Scientist: How can a small helical binder satisfy a surface where greasy side chains sit among charged ones and exposed backbone groups? That is the problem posed by this site on a Streptococcus immunity protein 40 domain-containing protein.

The target sequence is: MKMNFEHIHKRGINLKHLGINAYAYSYSVITDLLAIVQANNLTILGGDVFCYKNAQLTHTYDNWHYEKQDPTSDCSKSILQTEKYIRDYVKNHGKHYYFSIVLEEPID

The starting minibinder is: MSVEEKLEEILERIKNGEQVDFNDVKELLEEEVEDEEKRGELLEKFKEELDEYAEEDPKIHKRVLTALRARREELRRARRR

This is the structural model for those sequences.
């Protein structure tokens, strides 16, 4: 029943050059990423926005946080907030940005 | 103290090696400036100034990222117990 994050990592860009053990994803990947999060009933605590600067992904300082409210709805609400943030971001700034999410419980 | 002066204080703290959560900048602007367009202008100016310093001292970017990561780790640890 749980979807595996391993295949989605291949569609992302590793942030190791920034000292972060995570991946950033273009807008085109976000729907698939969020579907995996939903399928695993995970809560997104927030995320970060990156863009290329001199051929390297660099943090834009733009980020979001989700404040936990209700354990029964936090997964769905955090996904909706994330989707809205990214959609609005792309509308206002264009599609050449990358997004990394932070999950409440890391996937081992 | 004006919002501009408060922003300059935050910038100085970052330049002096403090790990400052960038959301403090956003929260300050939301609290002090009602006009959304003006908030955007001030935030963009702050980012530009920070990037100028970061070109000379790359550790600034690492400190900002470290503060954001520390926030996320605190949230994660609170749930693991």
């Amino acid at each position: 029943m749980k979807m595996n994050f391993e295949h989605i990592h291949k569609r992302g860009i590793n942030l190791k050059h920034l000292g972060i053990n995570a991946y950033a994803y273009s807008y085109s990947v976000i729907t698939d990423l969020l579907a995996i999060v939903q399928a695993n009933n995970l809560t997104i605590l927030g995320g970060d926005v990156f863009c290329y600067k001199n051929a390297q992904l660099t943090h834009t300082y733009d980020n979001w946080h989700y404040e936990k409210q209700d354990p029964t709805s936090d997964c769905s609400k955090s996904i909706l907030q994330t989707e809205k943030y990214i959609r609005d971001y792309v509308k206002n700034h264009g599609k050449h940005y990358y997004f990394s999410i932070v999950l409440e419980e890391p996937i081992d | 103290m004006s919002v501009e002066e408060k922003l300059e204080e935050i910038l100085e703290r970052i330049k002096n090696g403090e790990q400052v959560d960038f959301n403090d900048v956003k929260e300050l602007l939301e609290e002090e400036v009602e006009d959304e367009e003006k908030r955007g202008e001030l935030l963009e100016k702050f980012k530009e100034e920070l990037d100028e310093y970061a070109e000379e001292d790359p550790k600034i970017h690492k400190r900002v990222l470290t503060a954001l990561r520390a926030r996320r780790e605190e949230l994660r640890r609170a749930r693991r117990r």

Colleague: Every structure here, and every verdict on binding, is computed rather than measured. Initially, binder helices 2, 3 and 4 surround target Y61, and helix 4 runs on across the strands bearing target L45, D48 and V102. Each design edits the baseline, meaning the best binder so far.

Scientist: What about K47F with L68F? Binder K47 lies against target Y61 and pairs with D62, while L68, on helix 4, grazes target D48, H59 and N63.

Colleague: The pair is predicted to be severely damaging, and no reliable bound arrangement emerges. Phenylalanine cannot keep the lysine's salt bridge and may crowd position 68, but either edit could be responsible.

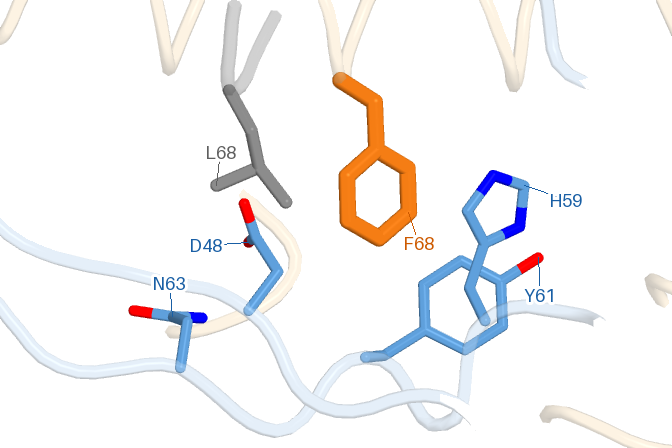
Binder edit L68F near target D48, H59, Y61 and N63, with the old side chain gray, the new one orange and target residues blue. Dashes in these pictures mark polar contacts in a single prediction; only those that persist from model to model count as bonds in the text.

Scientist: And N23S, V64E, R72H and R76N? Binder N23 hydrogen-bonds to target N63 and H65, and V64 touches target Y61. R72 engages target G47, D48 and V102, and R76 bonds to the target's L103 backbone.

Colleague: These are predicted to be very damaging, leaving the binder's placement uncertain. The arginine replacements probably lack the necessary reach, and glutamate puts a charge where valine met an aromatic ring.

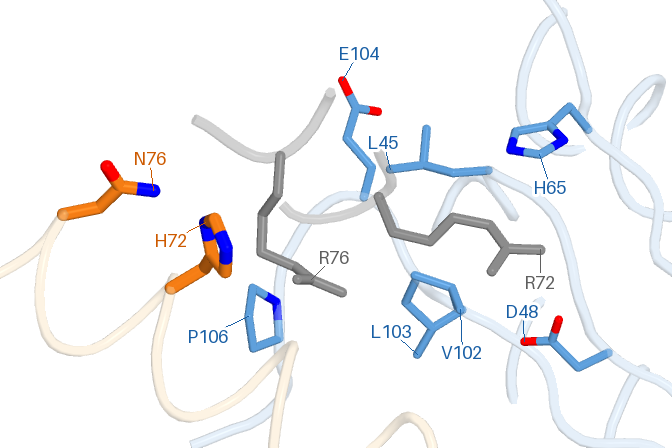
R72H and R76N, laid onto the baseline pose, near target D48, V102 and L103.

Scientist: What do N16S, K26R, Y53D and E56K do? Only K26, on helix 2, has a steady partner, the backbone of target N63.

Colleague: They are predicted to be strongly advantageous, and all four enter the baseline. R26 forms a salt bridge with target D62, and the binder shifts: L68 meets target I20, and R69 reaches the target's L18 backbone, while binder H61 leaves target Y61. Arginine's broad charged end suits a carboxylate, though the other edits may share the credit.

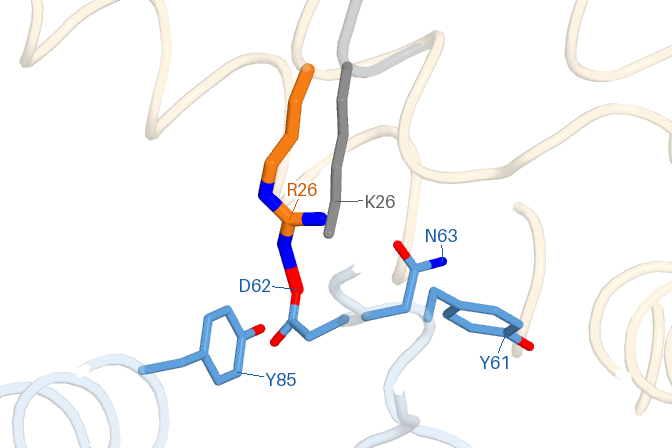
K26R beside target Y61, D62 and N63.

Scientist: Take L50F, E55D, L65Y and R72H. The first three positions contact target Y61, K53 and L18, respectively. R72 now lies against target I20 and V102 and bonds to D48, S100 and the I101 backbone.

Colleague: The set is predicted to be highly damaging, with no dependable docking. Histidine is shorter than arginine and mostly neutral, so it plausibly breaks that network. The new rings at 50 and 65 may also fit poorly.

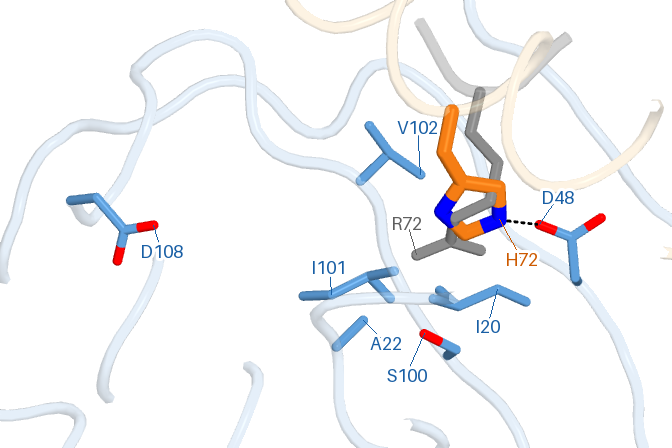
R72H among target I20, D48, S100 and V102.

Scientist: How about F22R and L75R? Binder F22 rests on target Y61, and L75 on target L45 and V102.

Colleague: This design is predicted to be severely damaging, and its contacts cannot be assigned. Both edits put charge into hydrophobic contacts, where shedding water is probably costly.

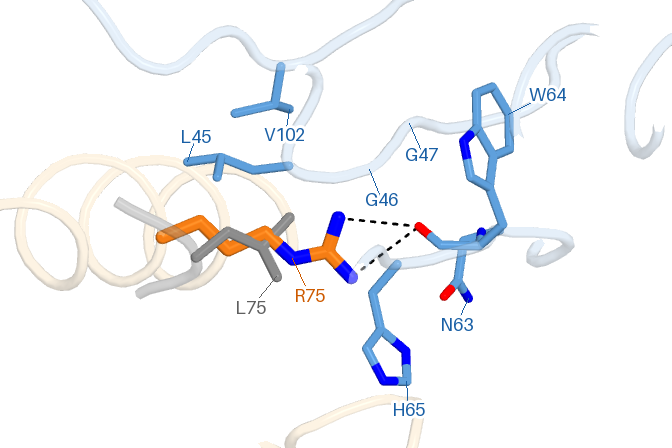
L75R near target L45, G46 and V102.

Scientist: Consider F22W, N23Y, L68Q and R71T. F22 touches target Y61, and N23 brushes target N63 and H65. L68 nestles among target I20, F50 and H59, while R71 engages target D48, N63 and the W64 backbone.

Colleague: Together they are predicted to be very damaging. No convincing complex forms in the model. A polar side chain at 68, a lost salt bridge at 71 or extra bulk on helix 2 could each contribute.

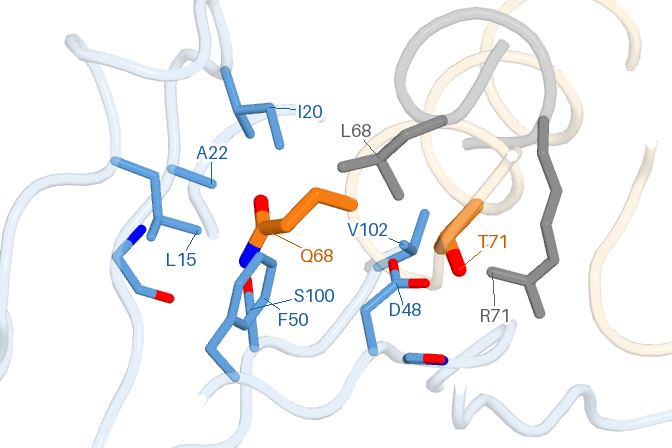
L68Q and R71T, laid onto the baseline pose, near target I20, D48 and F50.

Scientist: What of F22V, L68T, R76W and R79D? F22 and L68 have those same partners. R76 contacts target V102, L103, P106 and D108, and R79, just beyond helix 4, touches target K68.

Colleague: The combination is predicted to be damaging. In a shifted pose, V22 retains target Y61, T68 moves to target N63, W76 lies against a patch including target L45 and Y66, and both W76 and D79 make backbone hydrogen bonds with target K68. These gains apparently fail to offset losing the leucine's packing and binder R71's salt bridge to target D48.

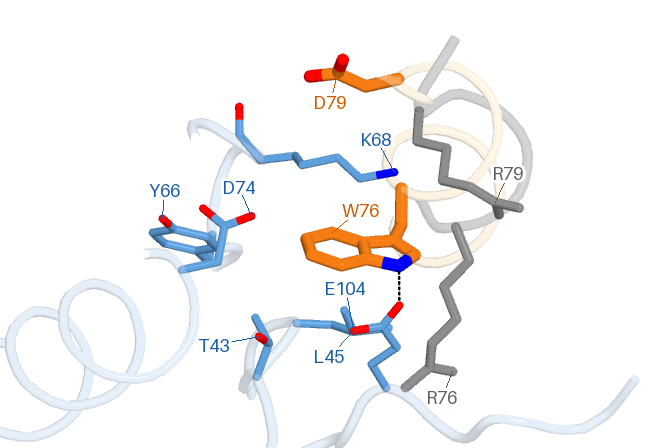
R76W and R79D near target L45, Y66 and K68, with the old binder laid onto the new pose.

Scientist: And R69I with R71Q? R69 bonds to the target's L18 backbone and lies along G19 and I20. R71 holds target D48, N63 and W64.

Colleague: They are predicted to be highly damaging. I69 keeps only target I20, Q71 has no lasting contact, and binder L68 and R76 lose contacts too. The arginines seem to anchor helix 4 through polar bonds that these shorter, neutral residues do not reproduce.

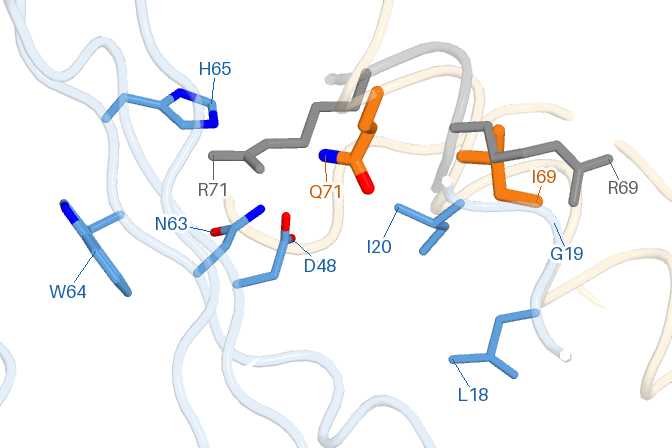
R69I and R71Q near target L18, I20, D48 and W64.

Scientist: What happens with D21S and R72G? Binder loop residue D21 just skims target N63, and R72 has its network around target D48.

Colleague: This pair is predicted to be severely damaging, with no settled binding mode. Glycine removes the whole side chain and tends to loosen helices, making R72G the likelier cause, although it is not isolated.

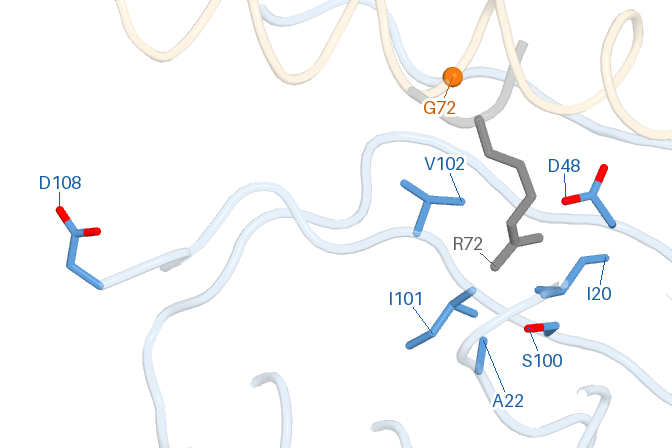
R72G among target I20, D48, S100 and V102.

Scientist: How do Q19L, in a binder loop, and E74R, on helix 4, fare? Neither old residue consistently touches the target.

Colleague: They are predicted to be advantageous, and both join the baseline. The new residues make no steady contact either, but binder D21, L68 and R71 gain contacts with target N63, D48 and G47, respectively. Added positive charge might suit the target's acidic groups, but the mechanism is unclear.

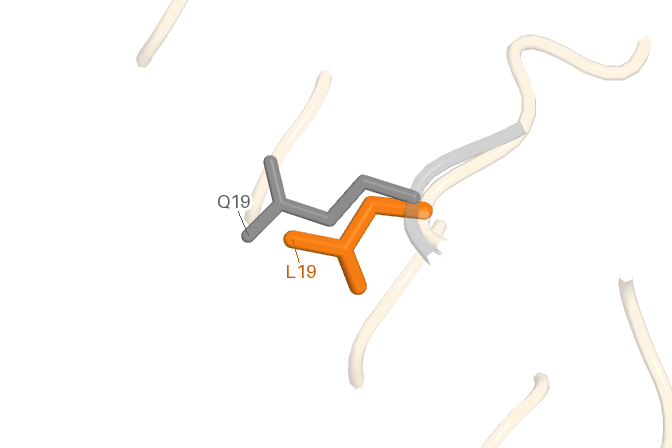
Q19L, with no target residue close enough to draw.

Scientist: What about K15R on helix 1 and I60V on helix 4? Both positions lack a steady target partner.

Colleague: The design is predicted to be damaging. Neither replacement engages the target. Some contacts elsewhere disappear, including binder D21's bond to target N63, but they do not establish a cause.

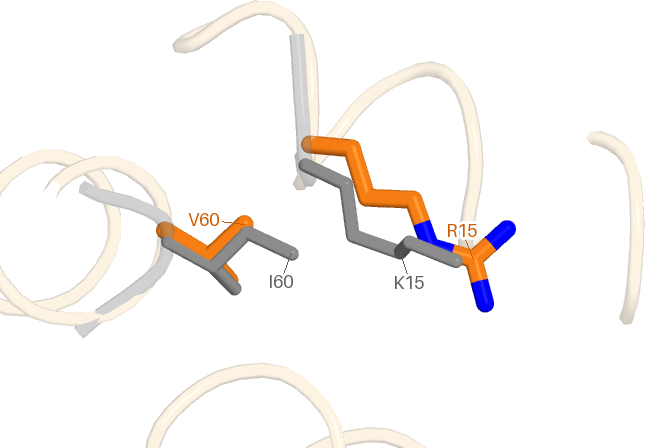
K15R and I60V, with no target residue near enough to show.

Scientist: Suppose the edits are N23M, R26N, V64L and L65E. N23 grazes target N63, R26 pairs with target D62, and V64 and L65 touch target H59 and L18, respectively.

Colleague: That is predicted to be very damaging. M23 reaches target H65, L64 meets target Y61, and E65 stays against target L18, but N26 loses touch. Giving up a salt bridge and setting a carboxylate against leucine are both plausible costs.

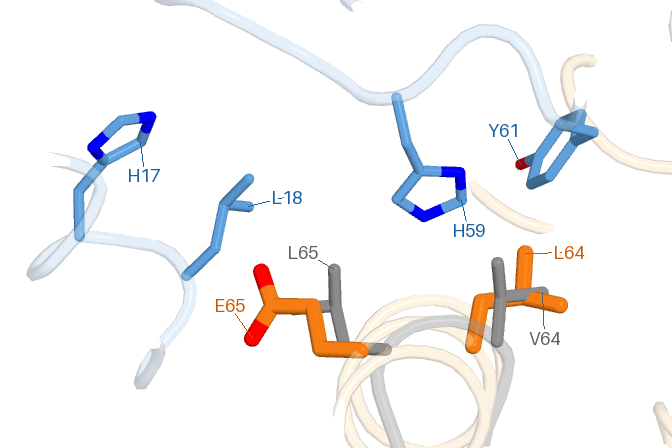
L65E and V64L near target L18, H59 and Y61.

Scientist: And N23G with I60E? N23 only brushes target N63, and I60 has no regular partner.

Colleague: These edits are predicted to be highly damaging, yet the contacts are essentially unchanged and do not explain it. Glycine might destabilize helix 2, or glutamate might disturb the binder's own packing.

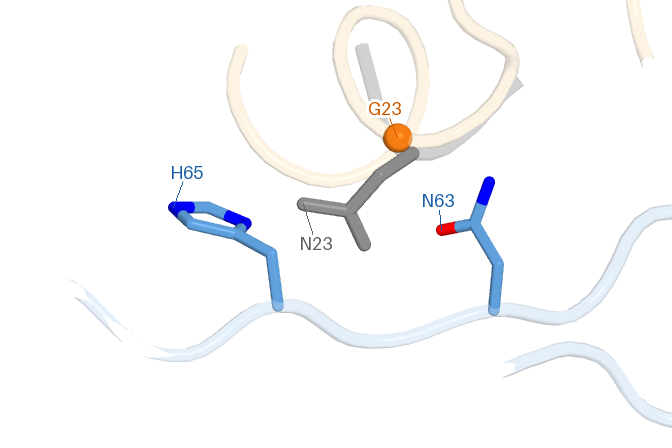
N23G beside target N63 and H65.

Scientist: What does I60V do alongside R63V? Neither of these helix 4 residues steadily contacts the target.

Colleague: This pairing is predicted to be advantageous and becomes the baseline. The valines stay off the interface, while binder N23 bonds to target N63 and R26 to the target's Y61 backbone. The contacts lost with K15R and I60V vanish here too, so those losses hardly explain that setback. The opposite outcomes suggest that the edit accompanying I60V matters, perhaps through the binder's fold.

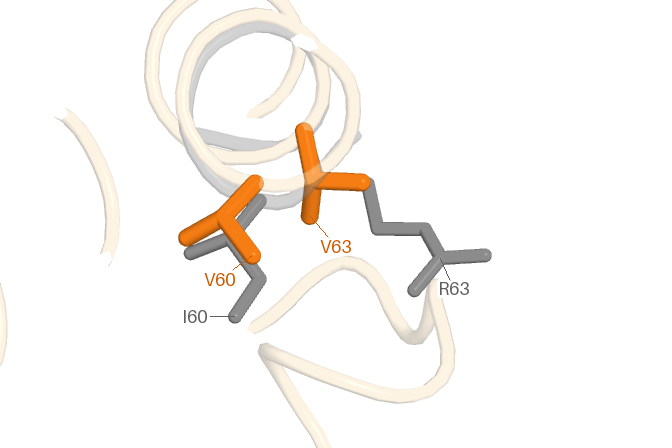
I60V and R63V, with no target residue within drawing range.

Scientist: How about E55D and L75Y? E55, on helix 3, pairs with target K53, and L75 covers target L45, G46 and V102.

Colleague: They are predicted to be damaging. D55 keeps the salt bridge, but Y75 trades target V102 for H65, and binder R71 loses its hydrogen bonds to target N63 and W64. The larger ring may be displacing its neighbor.

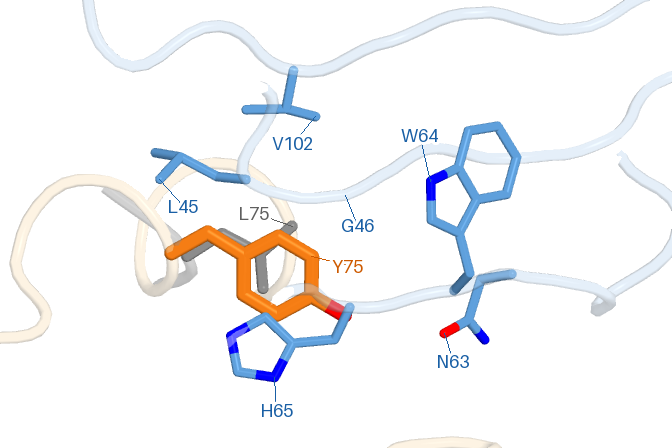
L75Y near target L45, G46, H65 and V102.

Scientist: And N23E, V60Q, L68A and R69L? N23 bonds to target N63, and V60 has no steady partner. L68 sits among target I20, D48, F50 and H59, and R69 follows target L18, G19 and I20.

Colleague: The set is predicted to be severely damaging, and the binder cannot be placed reliably. Alanine probably leaves a gap, and leucine's side chain cannot hydrogen-bond to backbone, though the other edits may contribute.

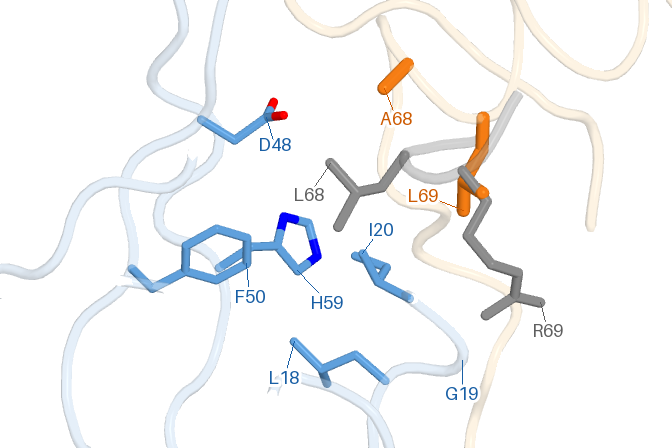
L68A and R69L, laid onto the baseline pose, near target L18, I20, F50 and H59.

Scientist: Which design is best overall?

Colleague: The one carrying N16S, Q19L, K26R, Y53D, E56K, I60V, R63V and E74R. Relative to the start, it is predicted to be strongly advantageous, with a confidently modelled interface.

Its sequence is: MSVEEKLEEILERIKSGELVDFNDVRELLEEEVEDEEKRGELLEKFKEELDEDAEKDPKVHKVVLTALRARRERLRRARRR

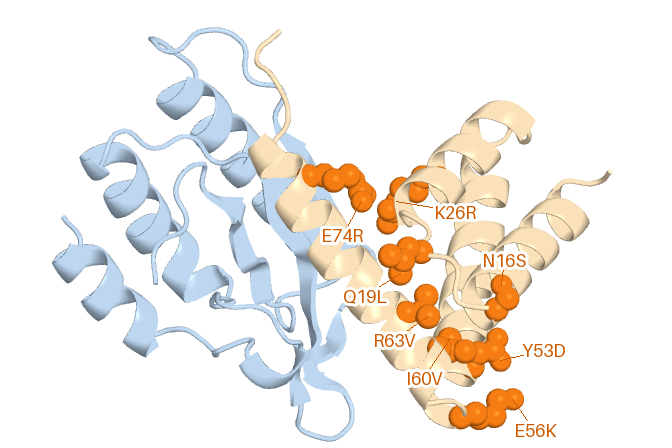
The final complex, with the target pale blue, the binder pale orange and side chains that differ from the start as orange spheres.

Scientist: So what does this target want from a binder?

Colleague: The predictions favor a helix 4 that interleaves leucines and arginines. Binder L65, L68 and L75 cover hydrophobic patches around target L18, I20 and L45. Binder R71 and R72 converge on target D48, while R69 and R76 reach target backbone groups.

They also favor enclosing target Y61 with hydrophobic binder residues F22, L50 and V64, bordered by complementary charges: binder R26 and K47 for target D62, and binder D51 and E55 for target K53. Binder N23 offers an amide to target N63.

The predictions disfavor designs that shorten those arginines or make the leucines polar, tiny or aromatic, although grouped edits leave individual blame uncertain. Positions away from the interface can tip the outcome either way, and the favored designs vary them while preserving the leucine and arginine face.